# A nanobody against a DUF596 domain-containing protein

An acidic surface with exposed aromatic rings poses an awkward chemical problem: covering the rings is favorable, but stripping water from the carboxylates beside them is costly. This site, on a DUF596 domain-containing protein from Enterobacterales, presented just that mixture.

Target sequence: MNIEHEFHELCDALKGRNLQVVWWATESFYHTFSERKECFFLILSRLLNEKKIYLAKHGILLNGTVDEQIARFRQVFPKSEDEMEDGFWFFDEGCPGGAVWLLEDGSLEWT

Starting nanobody (VHH): DVQLVESGGGLVQPGGSLRLSCAASESIVSKYPMAWYRQGPGEQRELVAVITKKDSLLYADSVKGRFTISRDNAKNMVYLLMSNLRPEDTAVYYCNRGERTPWGQGTQVTVSS

This is the structural model for those sequences.
Amino acid sequence: MNIEHEFHELCDALKGRNLQVVWWATESFYHTFSERKECFFLILSRLLNEKKIYLAKHGILLNGTVDEQIARFRQVFPKSEDEMEDGFWFFDEGCPGGAVWLLEDGSLEWT
Amino acid sequence: DVQLVESGGGLVQPGGSLRLSCAASESIVSKYPMAWYRQGPGEQRELVAVITKKDSLLYADSVKGRFTISRDNAKNMVYLLMSNLRPEDTAVYYCNRGERTPWGQGTQVTVSS
């Protein structure tokens, strides 16, 4: 697996998409839940650090640094594919936030 | 290839009820979360309701208390019982396995006074 060479293409394919789609994209790289979880956080961290997205809940951007926001996700992240419900967990009230894309014109695209 | 066929839509007055059905061509309803979506005129398709593999239910805020998703695993069917319908519920309704199967034709629900 060579996610570093593919990240720019991956980012283009994910633009404007919600976190459920980001979760599905990990299937291209890994098969086990544990590996996909780490892949998901690699992608999420890169998107946040490169300022491609923000995270928000109920229309309000999440507080804290990228690392703090990632830690909140890790603390409550499902422990198995059954609990993940094919990514529908990202719409559950227990999920800390969803993706908001920062577009090149400076506007936000809410997912 | 899994095919999903939606039915049960129609024209109904505000406050009325409809029951939508979704028939799957393969035995997938018991194996995956299933969901209903809708697309109103000029709008993007939006998630309406989810039934998980363990029968936990998730609803869009706009339909909570009015819509009920259910399934019959033996018949490979998913249902959406819609009550107290409003004009803003007017849309084509689709079922899917989290957008992972080809979209069917959908079933039109029109709520008009």

Numbering is sequential along each chain and follows no antibody scheme. All structures, and every gain or loss in binding, came from computation and were never checked by experiment.

In the starting model, binder Pro33, Ala35, Leu47, Val50 and Leu58 gathered around target Phe88 and Phe91, while binder Glu99 and Arg100 lay against target Trp24. Salt bridges joined binder Lys53 to target Asp82, and Arg100 to target Glu27 and Asp86. Each trial mutated the best binder so far, called the template, and was compared with it.

## CDR2 and CDR3 on either side of the site

Trial 1 combined K53R with E99Q and was predicted to weaken binding. Besides its salt bridge, binder Lys53 had made a backbone hydrogen bond to target Glu85, and Glu99 had rested on target Trp24. Both mutations were chemically mild, but the variant could not be placed reliably, so its contacts offered no explanation.

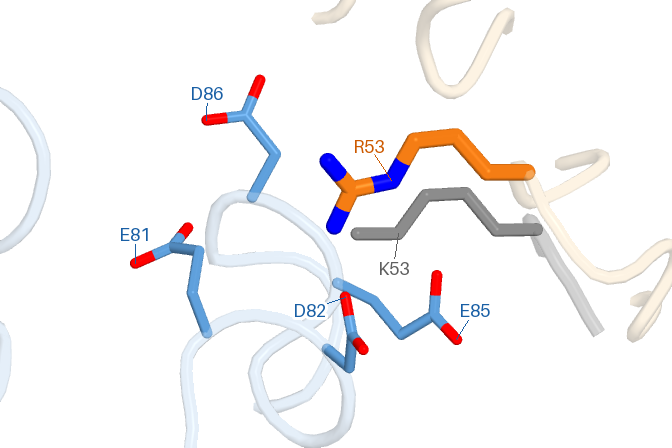
K53R near target Asp82, Glu85 and Asp86, with the old side chain in gray, the new one in orange and target residues in blue. Throughout, dashed lines are the polar contacts of just the one model drawn; the text counts only contacts that most of the models share.

In trial 2, L58I, G98I and R100F lowered the predicted affinity. Binder Leu58 had covered target Phe91, Gly98 had grazed target Trp24 and Phe88, and Arg100 had paired with two acids. No dependable pose emerged. Phenylalanine cannot form arginine's salt bridges, a plausible cost, although either isoleucine could have contributed.

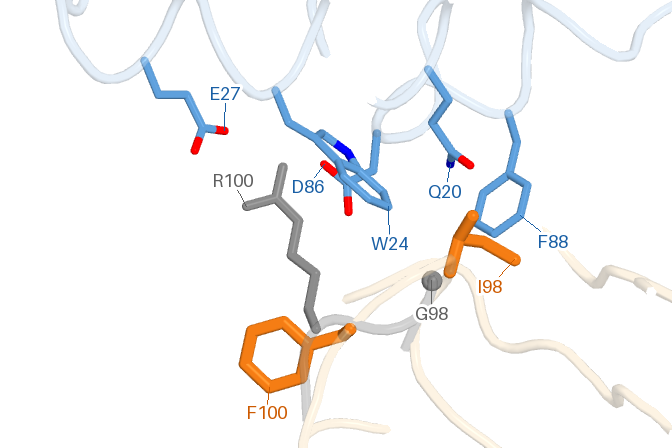
R100F and G98I near target Trp24, Glu27, Asp86 and Phe88, with the variant overlaid on the template's pose.

Trial 3, L58F with G98K, was also predicted to weaken binding. It enlarged the binder's contact residue at target Phe91 and put a long, charged side chain beside target Trp24 and Phe88. Crowding was a possible cause, but the binding geometry was uncertain. The starting design remained the template.

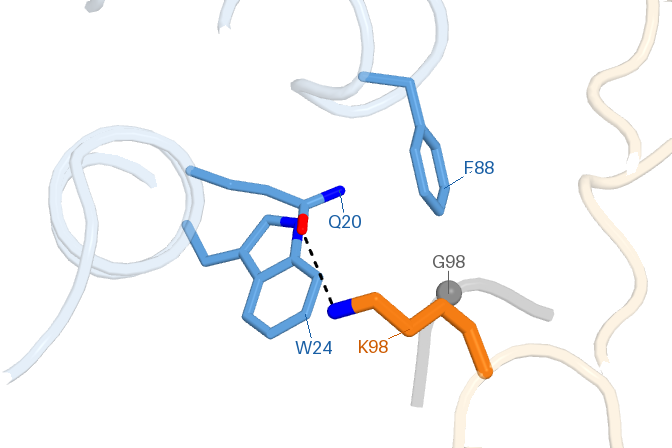
G98K beside target Gln20, Trp24 and Phe88.

## CDR1 and CDR2 at target Asp82 and Glu85

Trial 4 introduced P33S, K53R and T101S, which together were predicted to strengthen binding greatly. Binder Pro33 had simply leaned on target Glu85, Asp86 and Phe88. Ser33 kept the Phe88 contact and hydrogen-bonded to Glu85 through both backbone and side chain. Proline has neither a backbone NH nor a hydroxyl, so serine offered this acid two new donors. Binder Arg53 formed salt bridges with both target Asp82 and Glu85, lay along Glu85 and hydrogen-bonded to the Asp82 backbone. Binder position 101 made no persistent contact before or after.

The nanobody also shifted. Its Val50 reached target Phe91, its Thr52 left target Glu85 for Phe91 and Asp92, and its Leu47 let go of target Phe88. Since K53R had also been in trial 1, Ser33 was the tempting explanation, but no variant isolated it. All three mutations passed into the new template.

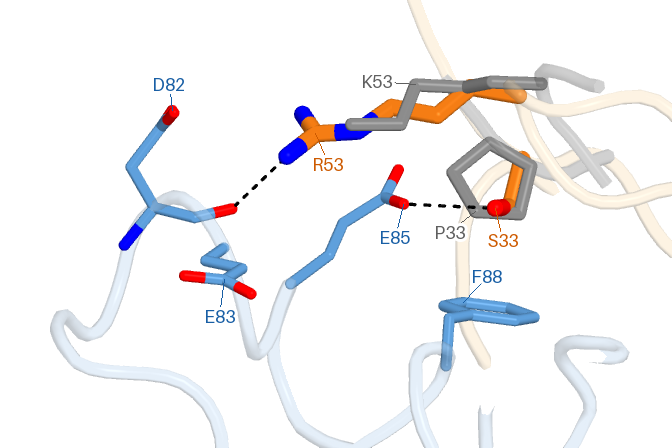
K53R and P33S near target Asp82, Glu85 and Phe88, with the old binder overlaid on the new pose.

## CDR2 along target Phe91, Asp92 and Glu93

With S56D and E99Q, trial 5 was predicted to weaken binding sharply. In the template, binder Ser56 nestled against target Asp92 and Glu93, hydrogen-bonding to the former and to the backbone of the latter, while Glu99 still touched target Trp24. The variant had no trustworthy pose, but a new carboxylate beside two target acids would probably be repelled.

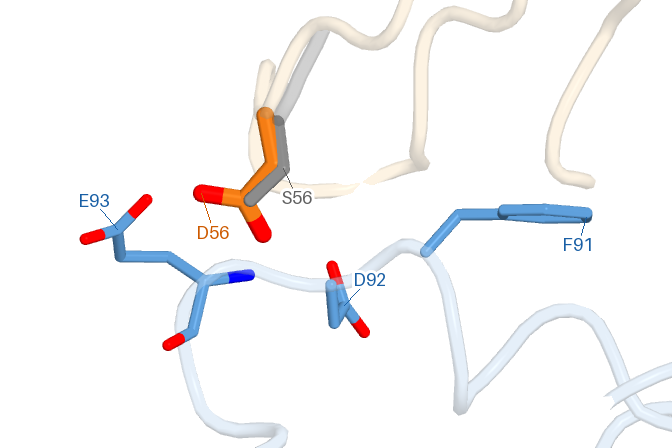
S56D beside target Phe91, Asp92 and Glu93, shown in the template's pose.

Trial 6 made K54Y, S56R and G98Y, and predicted affinity fell steeply. Binder Lys54 and Ser56 had both contacted target Asp92, and Gly98 had only brushed target Phe88. Arginine might seem suited to this acidic loop, but it could hardly copy serine's short hydrogen bonds, and the variant also lost a lysine and gained two large rings. Without a reliable complex, these remained conjectures.

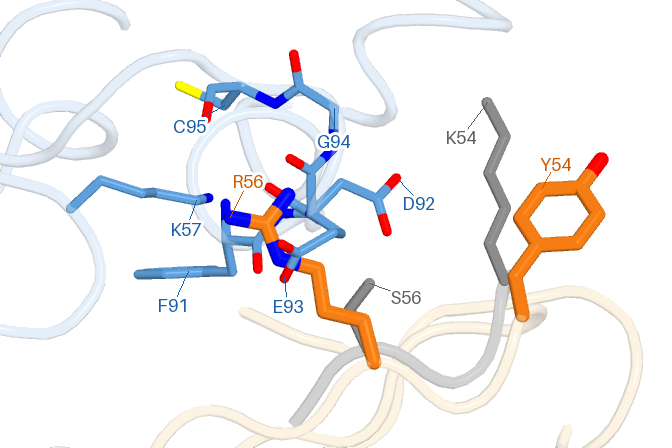
S56R and K54Y near target Lys57, Asp92 and Glu93, superimposed on the template's pose.

T52Y, S56L and L58I, in trial 7, were predicted to weaken binding severely. Binder Thr52 had sat against target Phe91 and hydrogen-bonded to target Asp92, with Leu58 also on Phe91. The new contacts could not be established. Replacing both small hydroxyl residues with bulkier ones probably deprived Asp92 of well-placed partners.

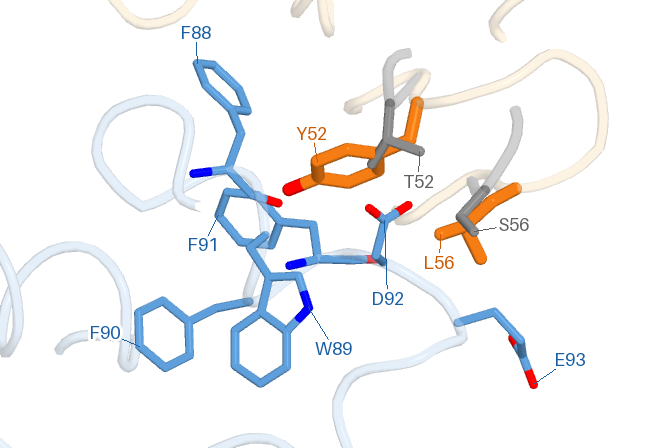
S56L and T52Y near target Phe91, Asp92 and Glu93, placed in the template's pose.

## The binder face over target Phe88

Trial 8 brought together S33N, V50Y and S56E, with a large loss in predicted binding. Binder Ser33 had held target Glu85, Val50 had touched both target phenylalanines, and Ser56 had bonded to target Asp92. No convincing pose was found. Tyrosine may have been too large for the valine's place, and glutamate again put negative charge by an acidic loop.

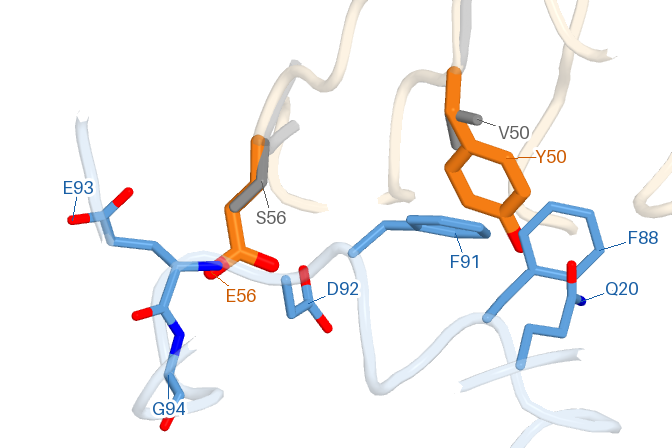
V50Y and S56E near target Phe88, Phe91, Asp92 and Glu93, overlaid on the template's pose.

Binding was predicted to be far weaker after Y32N, V50M and G98M in trial 9. Binder Tyr32 and Gly98 had made only glancing contact with target Glu85 and Phe88, respectively, whereas Val50 was seated on Phe88 and Phe91. Methionine generally suits aromatic neighbors, so size may have been the difficulty, though the uncertain pose left this open.

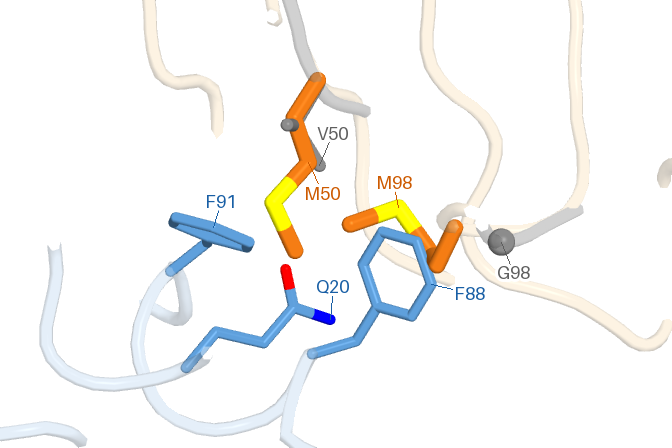
V50M and G98M beside target Gln20, Phe88 and Phe91, shown in the template's pose.

Trial 10 carried Y32E, S33R and T52I and was predicted to weaken binding markedly. The mutations removed the binder hydroxyls serving target Glu85 and Asp92, and put an acid where Tyr32 had skimmed Glu85. Any of these could have hurt, and the variant gave no clear geometry to distinguish them.

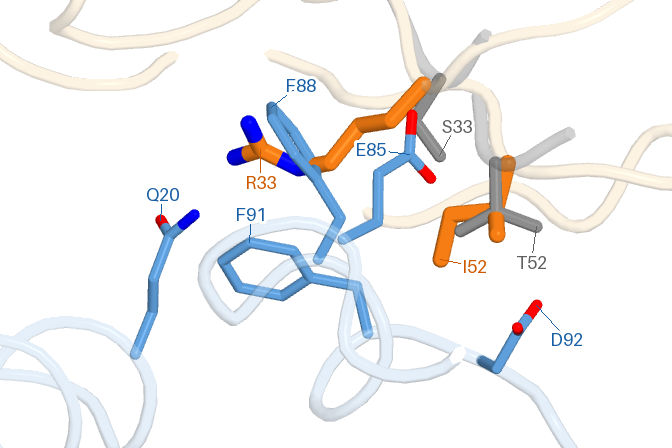
S33R and T52I near target Glu85, Phe88, Phe91 and Asp92, superimposed on the template's pose.

In trial 11, A35L and G98W greatly reduced the predicted affinity. Binder Ala35 had lain directly against target Phe88, with Gly98 at the ring's margin. The variant could not be positioned with confidence, but the two small residues may have been providing room for that ring. The template from trial 4 stayed in place.

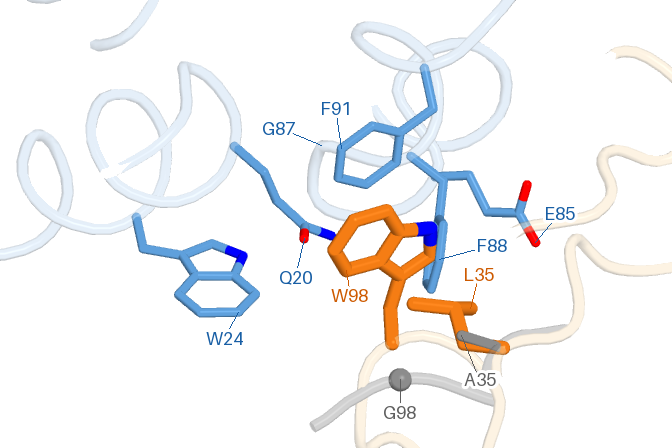
G98W and A35L near target Trp24, Phe88 and Phe91, placed in the template's pose.

## The rim of the interface and target Trp24

Trial 12 combined Y32R, L58H and E99Q and was predicted to strengthen binding. Each new binder residue did much as its predecessor had: Arg32 grazed target Glu85, His58 lay on target Phe91 and Gln99 on target Trp24. Binder Lys54 actually lost contact with target Asp92, and Ser56 lost its hydrogen bond to Asp92 and its packing against target Glu93.

The contacts therefore did not explain the gain. A more positive binder may simply have suited the acidic surface. E99Q had also appeared in trials 1 and 5, a reminder that a group's outcome says little about one member. All three mutations were carried forward.

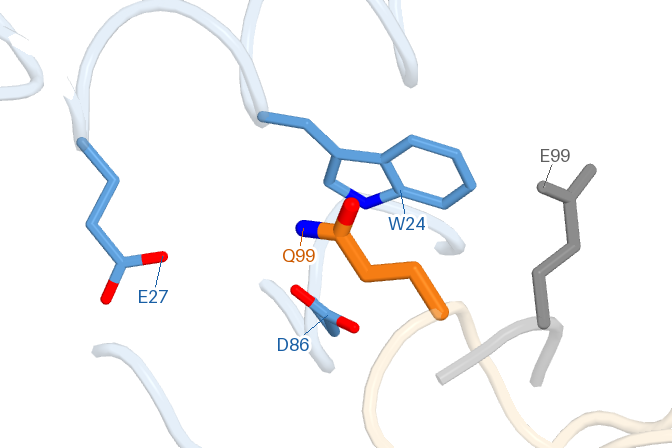
E99Q beside target Trp24, Glu27 and Asp86.

R97F and Q99R, in trial 13, raised the predicted affinity further. Binder Arg99 stayed on target Trp24 and added salt bridges to target Glu27 and Asp86. It also approached the like charge of target Arg36, while binder Arg100 ceased to do so. Binder position 97 only brushed target Phe88 with either side chain. Arginine's ability to lie on a ring while pairing with acids was the likelier source of the gain, although Phe97 was not tested separately. This variant became the template.

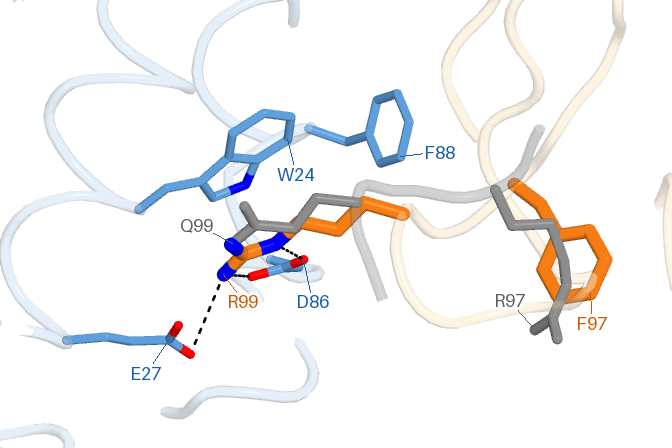
Q99R and R97F with target Trp24, Glu27, Asp86 and Phe88.

## The aromatic center and its acidic flanks

Trial 14, V50L with G98S, was predicted to weaken binding. Binder Leu50 still touched target Phe88 and Phe91, but Ser98 lost glycine's light contact with Phe88, and binder Ala35 came away from that ring too. Even modest extra bulk seemed to disturb the fit, though either mutation could have been responsible.

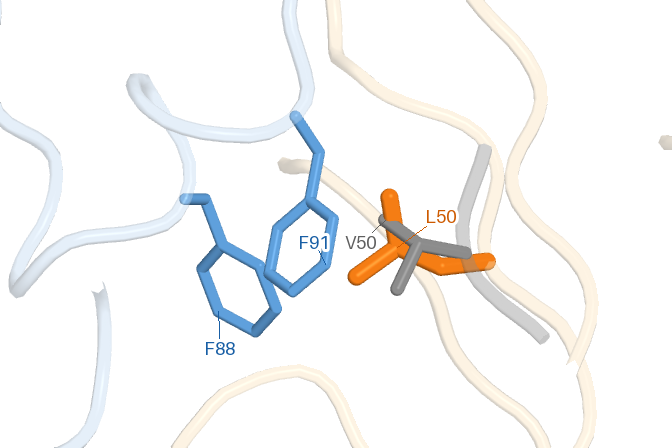
V50L against target Phe88 and Phe91.

Trial 15 paired T52I with K54L, and predicted binding dropped sharply. In the current template, binder Thr52 touched target Phe91 and hydrogen-bonded to target Asp92, and Lys54 again lay against Asp92. The variant's placement was unresolved, but trading a hydroxyl and a positive charge for hydrocarbon probably left that carboxylate poorly compensated.

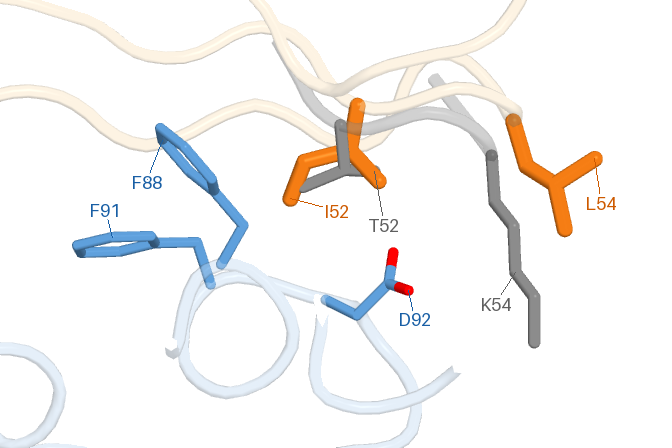
T52I and K54L near target Phe88, Phe91 and Asp92, overlaid on the template's pose.

In trial 16, R32N and R99P were predicted to weaken binding greatly. Binder Arg32, which in this template formed a salt bridge with target Glu85, gave way to an asparagine that scarcely reached it. Binder Pro99 touched target Trp24 and Asp86 but lacked the salt bridges to Glu27 and Asp86. Packing alone apparently could not replace the charge pairs, and proline may also have constrained CDR3.

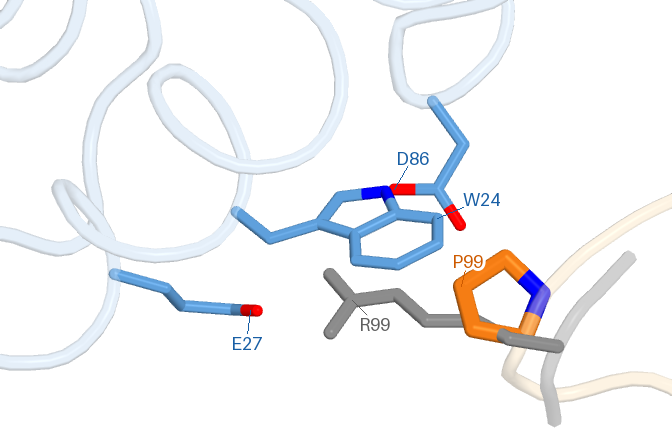
R99P beside target Trp24, Glu27 and Asp86.

## The whole interface

The best design was that of trial 13, predicted to bind far more strongly than the start and modelled with a confident interface. It differed from the starting nanobody by Y32R, P33S, K53R, L58H, R97F, E99R and T101S.

Final sequence: DVQLVESGGGLVQPGGSLRLSCAASESIVSKRSMAWYRQGPGEQRELVAVITRKDSLHYADSVKGRFTISRDNAKNMVYLLMSNLRPEDTAVYYCNFGRRSPWGQGTQVTVSS

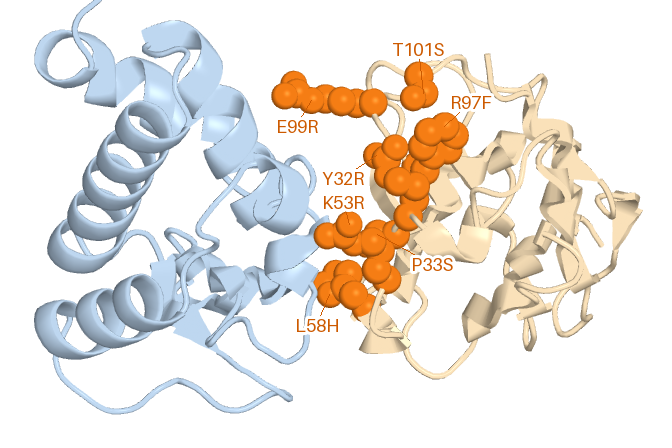
The final complex, with the target in pale blue, the binder in pale orange and side chains that differ from the start as orange spheres.

The predictions favored a compact center with a positive, hydrogen-bonding rim. Over target Phe88 and Phe91, that meant small binder residues at Ala35, Val50 and Gly98, flanked by Leu47 and His58. Close to the acids, it meant short hydroxyl side chains: binder Ser33 for target Glu85, and Thr52 and Ser56 for target Asp92, with Lys54 alongside. Where more reach was needed, it meant arginine: binder positions 32 and 53 toward target Glu85, position 99 across target Trp24 to Glu27 and Asp86, and position 100 toward Glu27.

Because mutations came in groups, these individual preferences are inferences. With that caution, the predictions argued against adding bulk at binder positions 35, 50 and 98, placing acids or large side chains at 56, giving up the small hydroxyl residues at 33 and 52, or removing the arginines that paired with the target's carboxylates.